The target is a PAS domain-containing protein from Rhodospirillales.

Target sequence: MQPVQELTVETITNPKIVRMYDYWSSKCAGRMMPSRSDIDALELRDCLGNLCLIEVTDDTPRRFRFRIDGSNLASLTGFDMTGKFVDQMPEPGYRDFVTALYERVVLTREPVFLANHEEWEGYGIEVVSATLPLSTYGFRVDGILDAVFPVRSLD

Starting binder sequence: SEKERRIRRLRRKVEREYKELAKGKFKSLAELKKAKNDALNALDDLLDEVDDPEEIEEAMEKGQEIWNTYKKVRKKLKKILGQ

Structure prediction before any mutation:
């Protein structure tokens, strides 16, 4: 049983997470959220492997589709979700966790910052994440930029 | 029609949720966030049902109004809570 620690804008300290929040915030430009088109992959080139770009579909109920699954994240989980939906994720515990996280982001229209332990293929790793909403038209969340970075392993 | 009935219910819900948000009588930031979420999500449900361009524009303006009111209430509440 590993606790998920929720962080806030005021309590995030990991430099990569702070950078991702500052980037996302700078793209808001007075709106609640930036659009997907405001996010420039070239500006994020050095961390693309740790990013997921998610489409929030118009289905009923809504679904979450990976448009981009960062290569470091695919290596970490052991599966590449590019082009696939979160509900197709092989590991049911992680599937449920990600589903709940993305639903929360949709319903609140606000970033969520977490620090938690993940167990993959018999090893554990500490991660920090920023899950950042995107909106094409400024109101409904229709995209999510999810950044997940390992924190240094102890020993 | 059933759609028209849903629209009327959703409009009433949006108005009710916005009035509660605007009263600003919240004891915690969590309570305030819930009120903001309830109002915006009711409006999002309404936007799924309306087709008339004028009604869509009105709903989008209401969304901005809800967001602006939330920010004003949040600023006041943070001062009261010493945050």
């Amino acid at each position: 049983m590993q606790p998920v620690q929720e962080l806030t804008v005021e309590t995030i300290t990991n430099p990569k997470i702070v950078r991702m929040y500052d980037y996302w915030s700078s793209k808001c430009a007075g709106r609640m959220m930036p659009s997907r088109s405001d996010i420039d992959a070239l500006e994020l080139r050095d961390c693309l492997g740790n990013l997921c770009l998610i489409e929030v579909t118009d289905d009923t109920p809504r679904r979450f589709r990976f448009r981009i699954d960062g290569s470091n994240l695919a290596s970490l989980t052991g599966f590449d979700m590019t082009g696939k939906f979160v509900d197709q994720m092989p590991e049911p515990g992680y599937r449920d966790f990600v589903t709940a996280l993305y639903e929360r982001v949709v319903l609140t229209r606000e970033p969520v910052f977490l620090a938690n332990h993940e167990e993959w293929e018999g090893y554990g790793i500490e991660v920090v994440s920023a899950t950042l909403p995107l909106s094409t038209y400024g109101f409904r969340v229709d995209g999510i930029l999810d950044a997940v970075f390992p924190v240094r392993s102890l020993d | 029609s059933e759609k028209e009935r849903r629209i009327r219910r959703l409009r009433r819900k949006v108005e009710r949720e916005y009035k509660e948000l605007a009263k600003g009588k919240f004891k915690s930031l969590a309570e305030l966030k819930k009120a903001k979420n309830d109002a915006l999500n009711a409006l999002d449900d309404l936007l799924d049902e309306v087709d008339d361009p004028e009604e869509i524009e009105e709903a989008m303006e209401k969304g901005q109004e809800i967001w602006n009111t939330y920010k004003k209430v949040r600023k006041k509440l943070k001062k009261i809570l010493g945050q």

All structures and binding effects described here are computed predictions, not measurements.

## Variant 1: N37F and W67M

N37F in binder helix 2, together with W67M in helix 3, is predicted to weaken binding greatly. In the starting design, N37 rests against target T108 and W67 against target M32. The variant has no reliable bound pose, and the effects of enlarging one side chain and removing the other's aromatic rings cannot be separated. The starting design remains the template, the best design so far and the basis for the next variant.

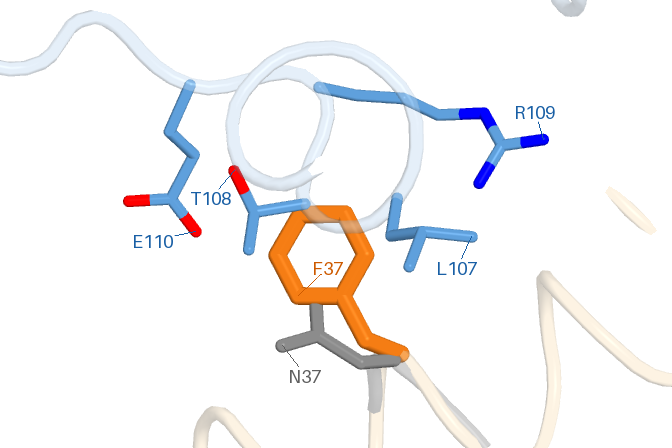
N37F overlaid on the earlier pose near target L107, T108, R109 and E110, with the old side chain gray, the new one orange and target residues blue. Throughout, dashed lines are the polar contacts of just the one model drawn; some don't hold up in repeat predictions, and the text doesn't count them.

## Variant 2: G63R and K78R

With G63R and K78R, both in helix 3, the binder underperforms badly in silico. Template G63 only grazes target M32 and F139, as K78 does target E10. The variant cannot be placed with confidence. Arginine may not fit in the space beside glycine 63, though that substitution is not tested alone.

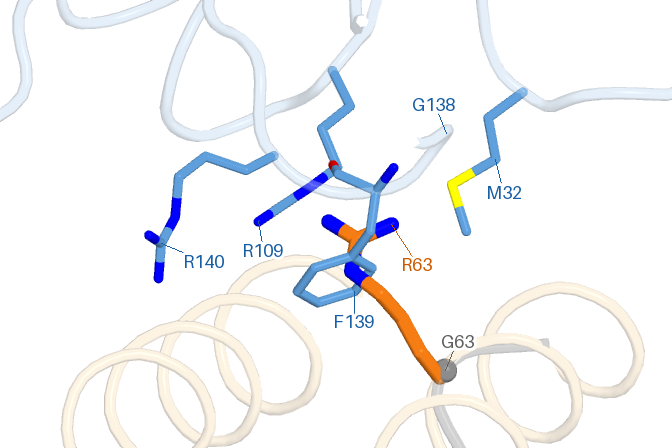
G63R overlaid on the earlier pose, near target M32, R109, F139 and R140.

## Variant 3: K33R and L40I

The helix 2 pair K33R and L40I gives a poorer predicted binder. In the template, K33 forms a salt bridge with target E110, and L40 lies against target R109 and F139. Both substitutions preserve chemical class, yet no dependable pose emerges, suggesting that shape matters at one or both sites.

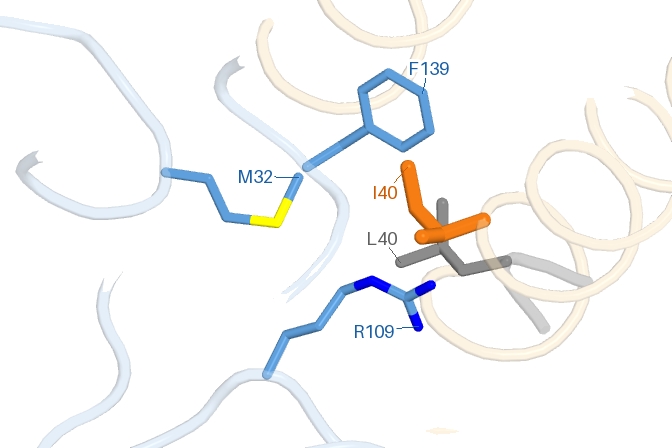
L40I beside target M32, R109 and F139.

## Variant 4: N37L

On its own, N37L underperforms the template in silico. Leucine replaces the amide next to target T108 with a nonpolar group of similar size. The resulting pose is too uncertain for contacts to explain the decline.

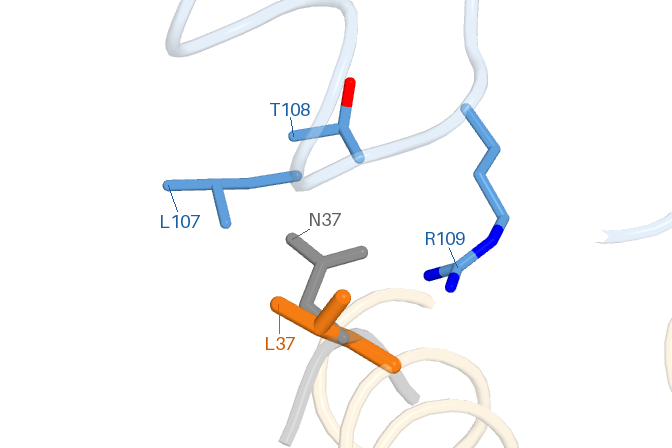
N37L beside target L107, T108 and R109.

## Variant 5: E57K and M60K

Introducing E57K and M60K into helix 3 is predicted to strengthen binding greatly, and both enter the template. Position 57 has no stable target contact before or after. M60 packs against target F139, whereas K60 only brushes target T136, Y137 and F139.

The interface also shifts. Binder L47 gains packing with target Y137 and R140, and binder I56 with Y137. Binder K36 and N41 lose their hydrogen bonds to the target backbone at T108 and L107, and binder N37 stops packing on T108. The new packing around Y137 may explain the gain, as may the added positive charge, but neither substitution can be credited alone.

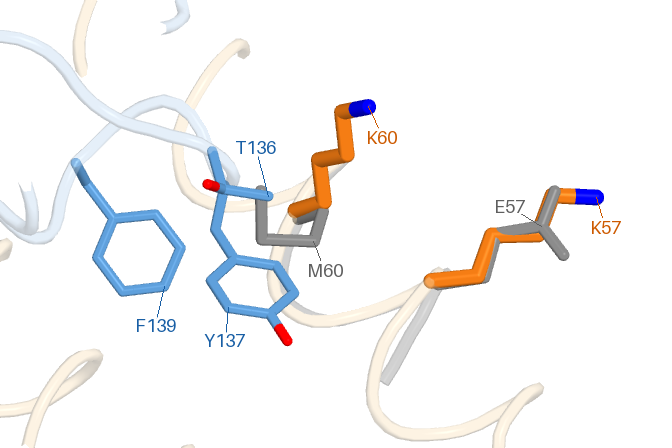
M60K and E57K with target T136, Y137 and F139, the old binder overlaid on the new pose.

## Variant 6: D48E and Q64V

Combining D48E in helix 2 with Q64V in helix 3 yields a much poorer predicted binder. Template D48 forms a salt bridge with target R140, and binder Q64 hydrogen-bonds to the backbone of target G30. Glutamate keeps the charge at a longer reach, while valine's side chain cannot hydrogen-bond. Either could be costly, and there is no trustworthy pose to tell which.

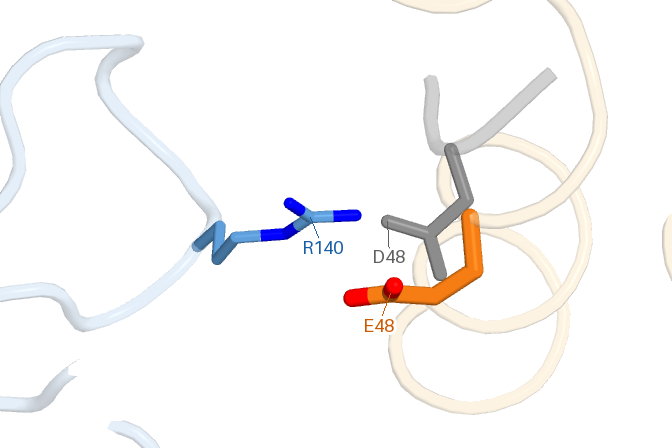
D48E beside target R140.

## Variant 7: N68F

N68F, in helix 3, is predicted to weaken binding sharply. The asparagine makes only glancing contact with target G30, and phenylalanine finds no steady partner. Binder N37 and N41 recover their starting contacts with target T108 and L107, and binder D44 gains a salt bridge to target R109. However, D44 loses its packing on target F139, binder L47 its packing on target Y137, and binder Q64 its bond to G30. This appears to be a poor exchange.

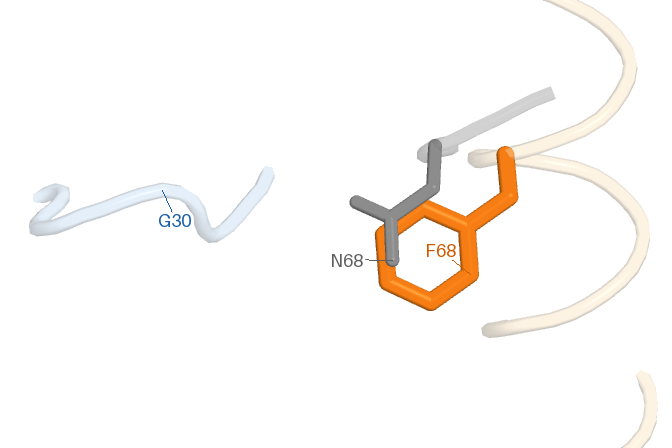
N68F near target G30.

## Variant 8: N68S

N68S underperforms by a wide margin in silico. Serine has no lasting target contact either. Binder N37 and L40 gain contacts, but D44 again stops packing on target F139, and binder L47 and I56 both release target Y137. Since large nonpolar and small polar replacements fare alike, asparagine may support the pose indirectly; its faint contact with target G30 does not explain the effect.

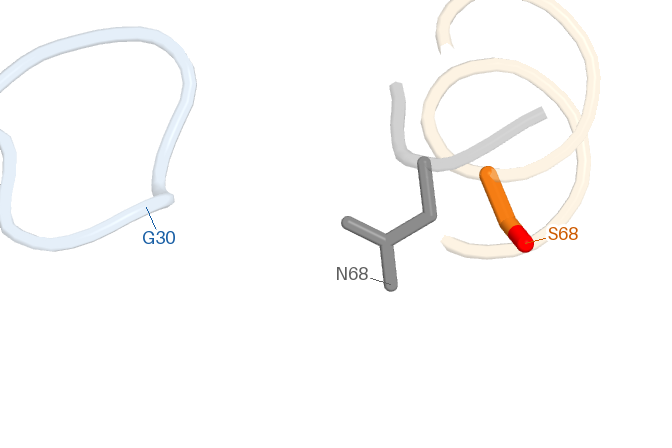
N68S near target G30.

## Variant 9: A59V

A59V, in helix 3, makes a better predicted binder and joins the template. Alanine scarcely reaches target F139, whereas valine packs against it, and binder L40 now does so too. The extra methyl groups plausibly fill out a hydrophobic pocket around the aromatic ring.

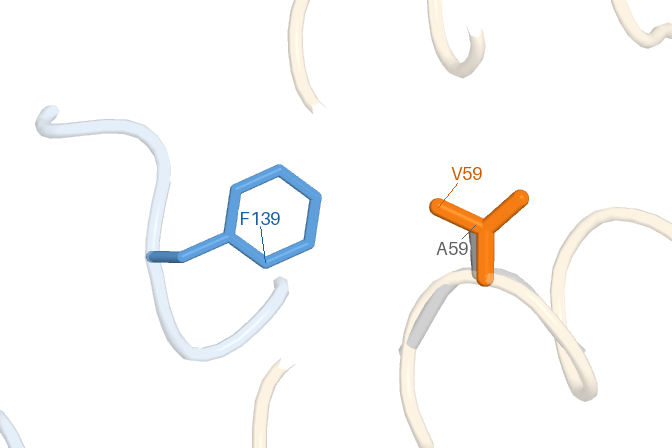
A59V beside target F139.

## Variant 10: L40E and L43V

Predicted binding is far weaker with L40E and L43V in helix 2. Template L40 contacts target M32, R109 and F139, and binder L43 also meets F139. No reliable pose is found for the variant. Glutamate could in principle pair with R109, but putting a charge among nonpolar groups while shortening a neighbor probably disrupts the pocket.

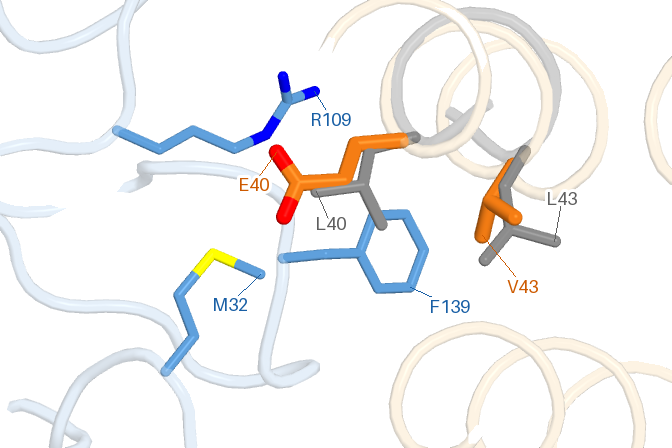
L40E and L43V overlaid on the earlier pose, with target M32, R109 and F139.

## Variant 11: N37T

N37T produces a much poorer predicted binder. In the current template, N37 hydrogen-bonds to target R109, while threonine only skims target L107, T108 and R109. Binder L40 loses its packing on target F139, although binder K36 gains a salt bridge with target E110. The short, branched threonine may lack the reach to bond or pack here.

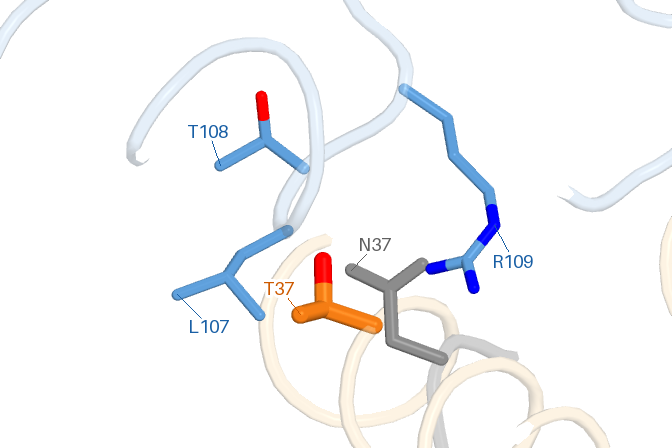
N37T beside target L107, T108 and R109.

## Variant 12: K3R and N37L

K3R and N37L together leave predicted binding about the same, and neither is kept. Position 3, in helix 1, has no stable target contact with either side chain. L37 trades the hydrogen bond to target R109 for packing on target T108, and binder K36 gains a salt bridge with target E110. Binder K33, L40 and W67 lose interactions with target E110, F139 and G30, respectively. Gains and losses may cancel, though K3R and the changed template complicate comparison with variant 4.

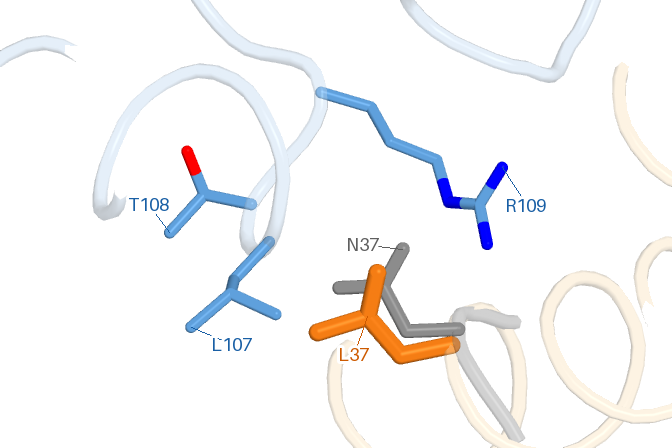
N37L with target L107, T108 and R109.

## Variant 13: D44G

D44G, in helix 2, is predicted to weaken binding. Glycine retains the backbone hydrogen bond to target R140 but gives up aspartate's salt bridge with it and the packing on target F139 and R140. Binder L47 also stops packing on R140. These losses likely account for the decline, perhaps along with glycine's low helix propensity.

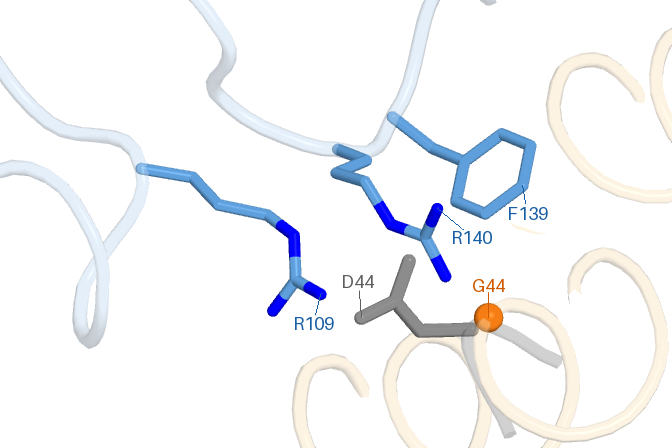
D44G beside target R109, F139 and R140.

## Variant 14: L40F and L43F

The variant carrying L40F and L43F heavily underperforms in silico. Both rings keep the leucines' packing partners, and F40 adds a backbone hydrogen bond to target R109. Contacts form around target L107, T108 and E110, but binder K33 loses its salt bridge to E110, and binder D44 and L47 lose their packing on target F139 and Y137, respectively. The added bulk may push the binder into an arrangement like those of the N68 variants.

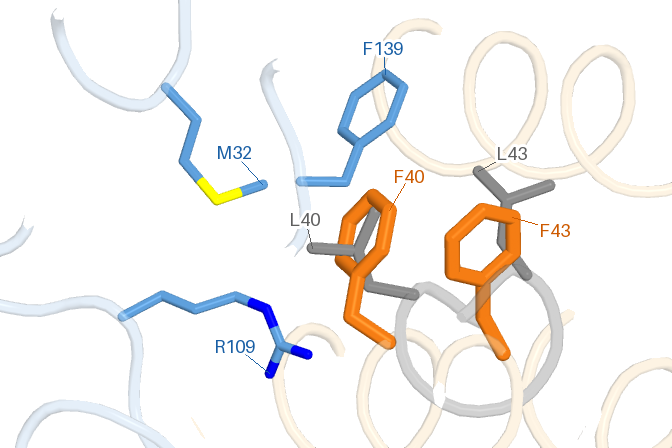
L40F and L43F beside target M32, R109 and F139.

## Variant 15: G63A

G63A gives a poorer predicted binder. Alanine packs on target F139, which glycine hardly touches, but binder W67 loses a hydrogen bond to the backbone of target G30. Together with variant 2, this suggests that there is little room at position 63, where even a methyl group may displace neighboring contacts.

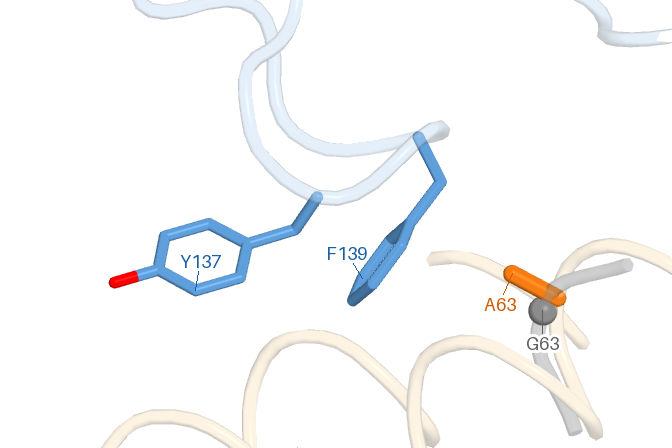
G63A near target Y137 and F139.

## Variant 16: K36R and N37Q

With K36R and N37Q in helix 2, the variant outperforms the template in silico and replaces it. K36 only brushes target T108 and E110, while R36 hydrogen-bonds to the T108 backbone, forms a salt bridge with E110 and packs against target M32. Binder Q37 bonds to the backbone of target L107, replacing asparagine's bond to target R109. Longer polar side chains seem suited to this stretch of accessible backbone, though their contributions are not separated.

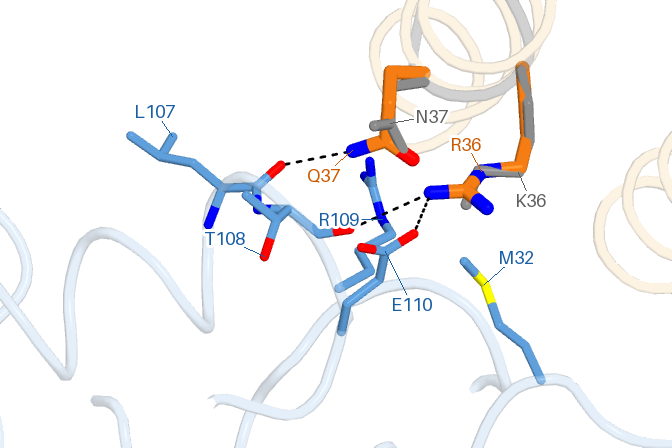
N37Q and K36R among target M32, L107, T108, R109 and E110.

## Variant 17: Q37L

Q37L is predicted to weaken binding, so glutamine stays. Leucine rests on target T108 but cannot hydrogen-bond to the backbone of target L107. Binder R36 loses its packing on target M32 and binder L40 its packing on target F139, although binder D44 gains a salt bridge to target R109. The glutamine amide may help seat this part of the helix.

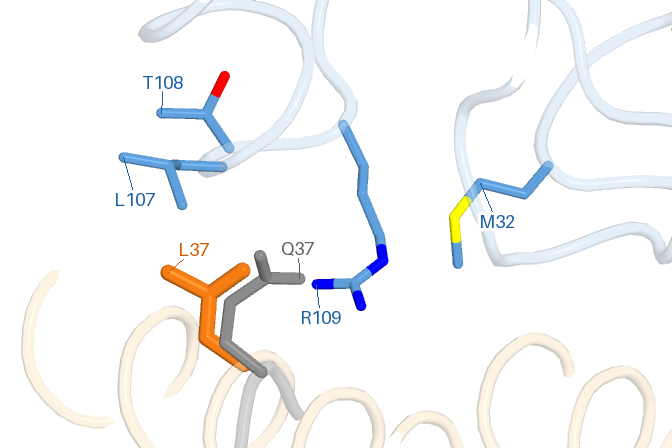
Q37L beside target M32, L107, T108 and R109.

## The final design

The best design is variant 16, which carries K36R, N37Q, E57K, A59V and M60K. It is a far better predicted binder than the starting design, and its interface is modelled with confidence.

Final binder sequence: SEKERRIRRLRRKVEREYKELAKGKFKSLAELKKARQDALNALDDLLDEVDDPEEIKEVKEKGQEIWNTYKKVRKKLKKILGQ

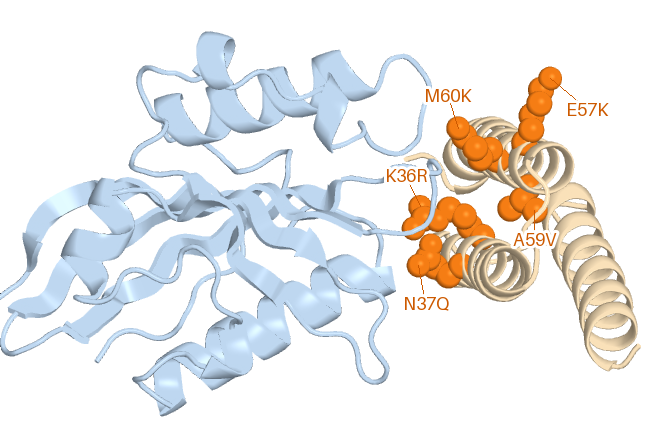
The final complex, with the target pale blue, the binder pale orange and side chains that differ from the start as orange spheres.

## What this target wants from a binder

The predictions favor a close-fitting aliphatic pocket for target F139, built from binder L40, L43, L47 and V59, with glycine at 63. Next to it, binder L47, I56 and K60 pack on target Y137. Contact between L47 and Y137 arrives with the K57 and K60 pair, and its loss recurs in much poorer variants.

Polar side chains surround this core. Binder D44 and D48 supply acids for target R140, while binder K33 and R36 supply bases for target E110. Binder R36, Q37 and Q64 reach the target backbone at T108, L107 and G30, respectively, and binder N41 hydrogen-bonds to target R109. Binder W67 covers target R31 and M32. Several of these roles rest only on modelled contacts or paired substitutions.

The predictions disfavor removing the D44 side chain, enlarging G63, or replacing N68 with phenylalanine or serine. They also disfavor aromatic rings at both 40 and 43, or an acid at 40 combined with a shorter residue at 43. At 37 they favor an amide, with leucine at best neutral and threonine much poorer. An added contact tends to help predicted binding only when the packing around target Y137 and F139 and the neighboring backbone hydrogen bonds largely survive it.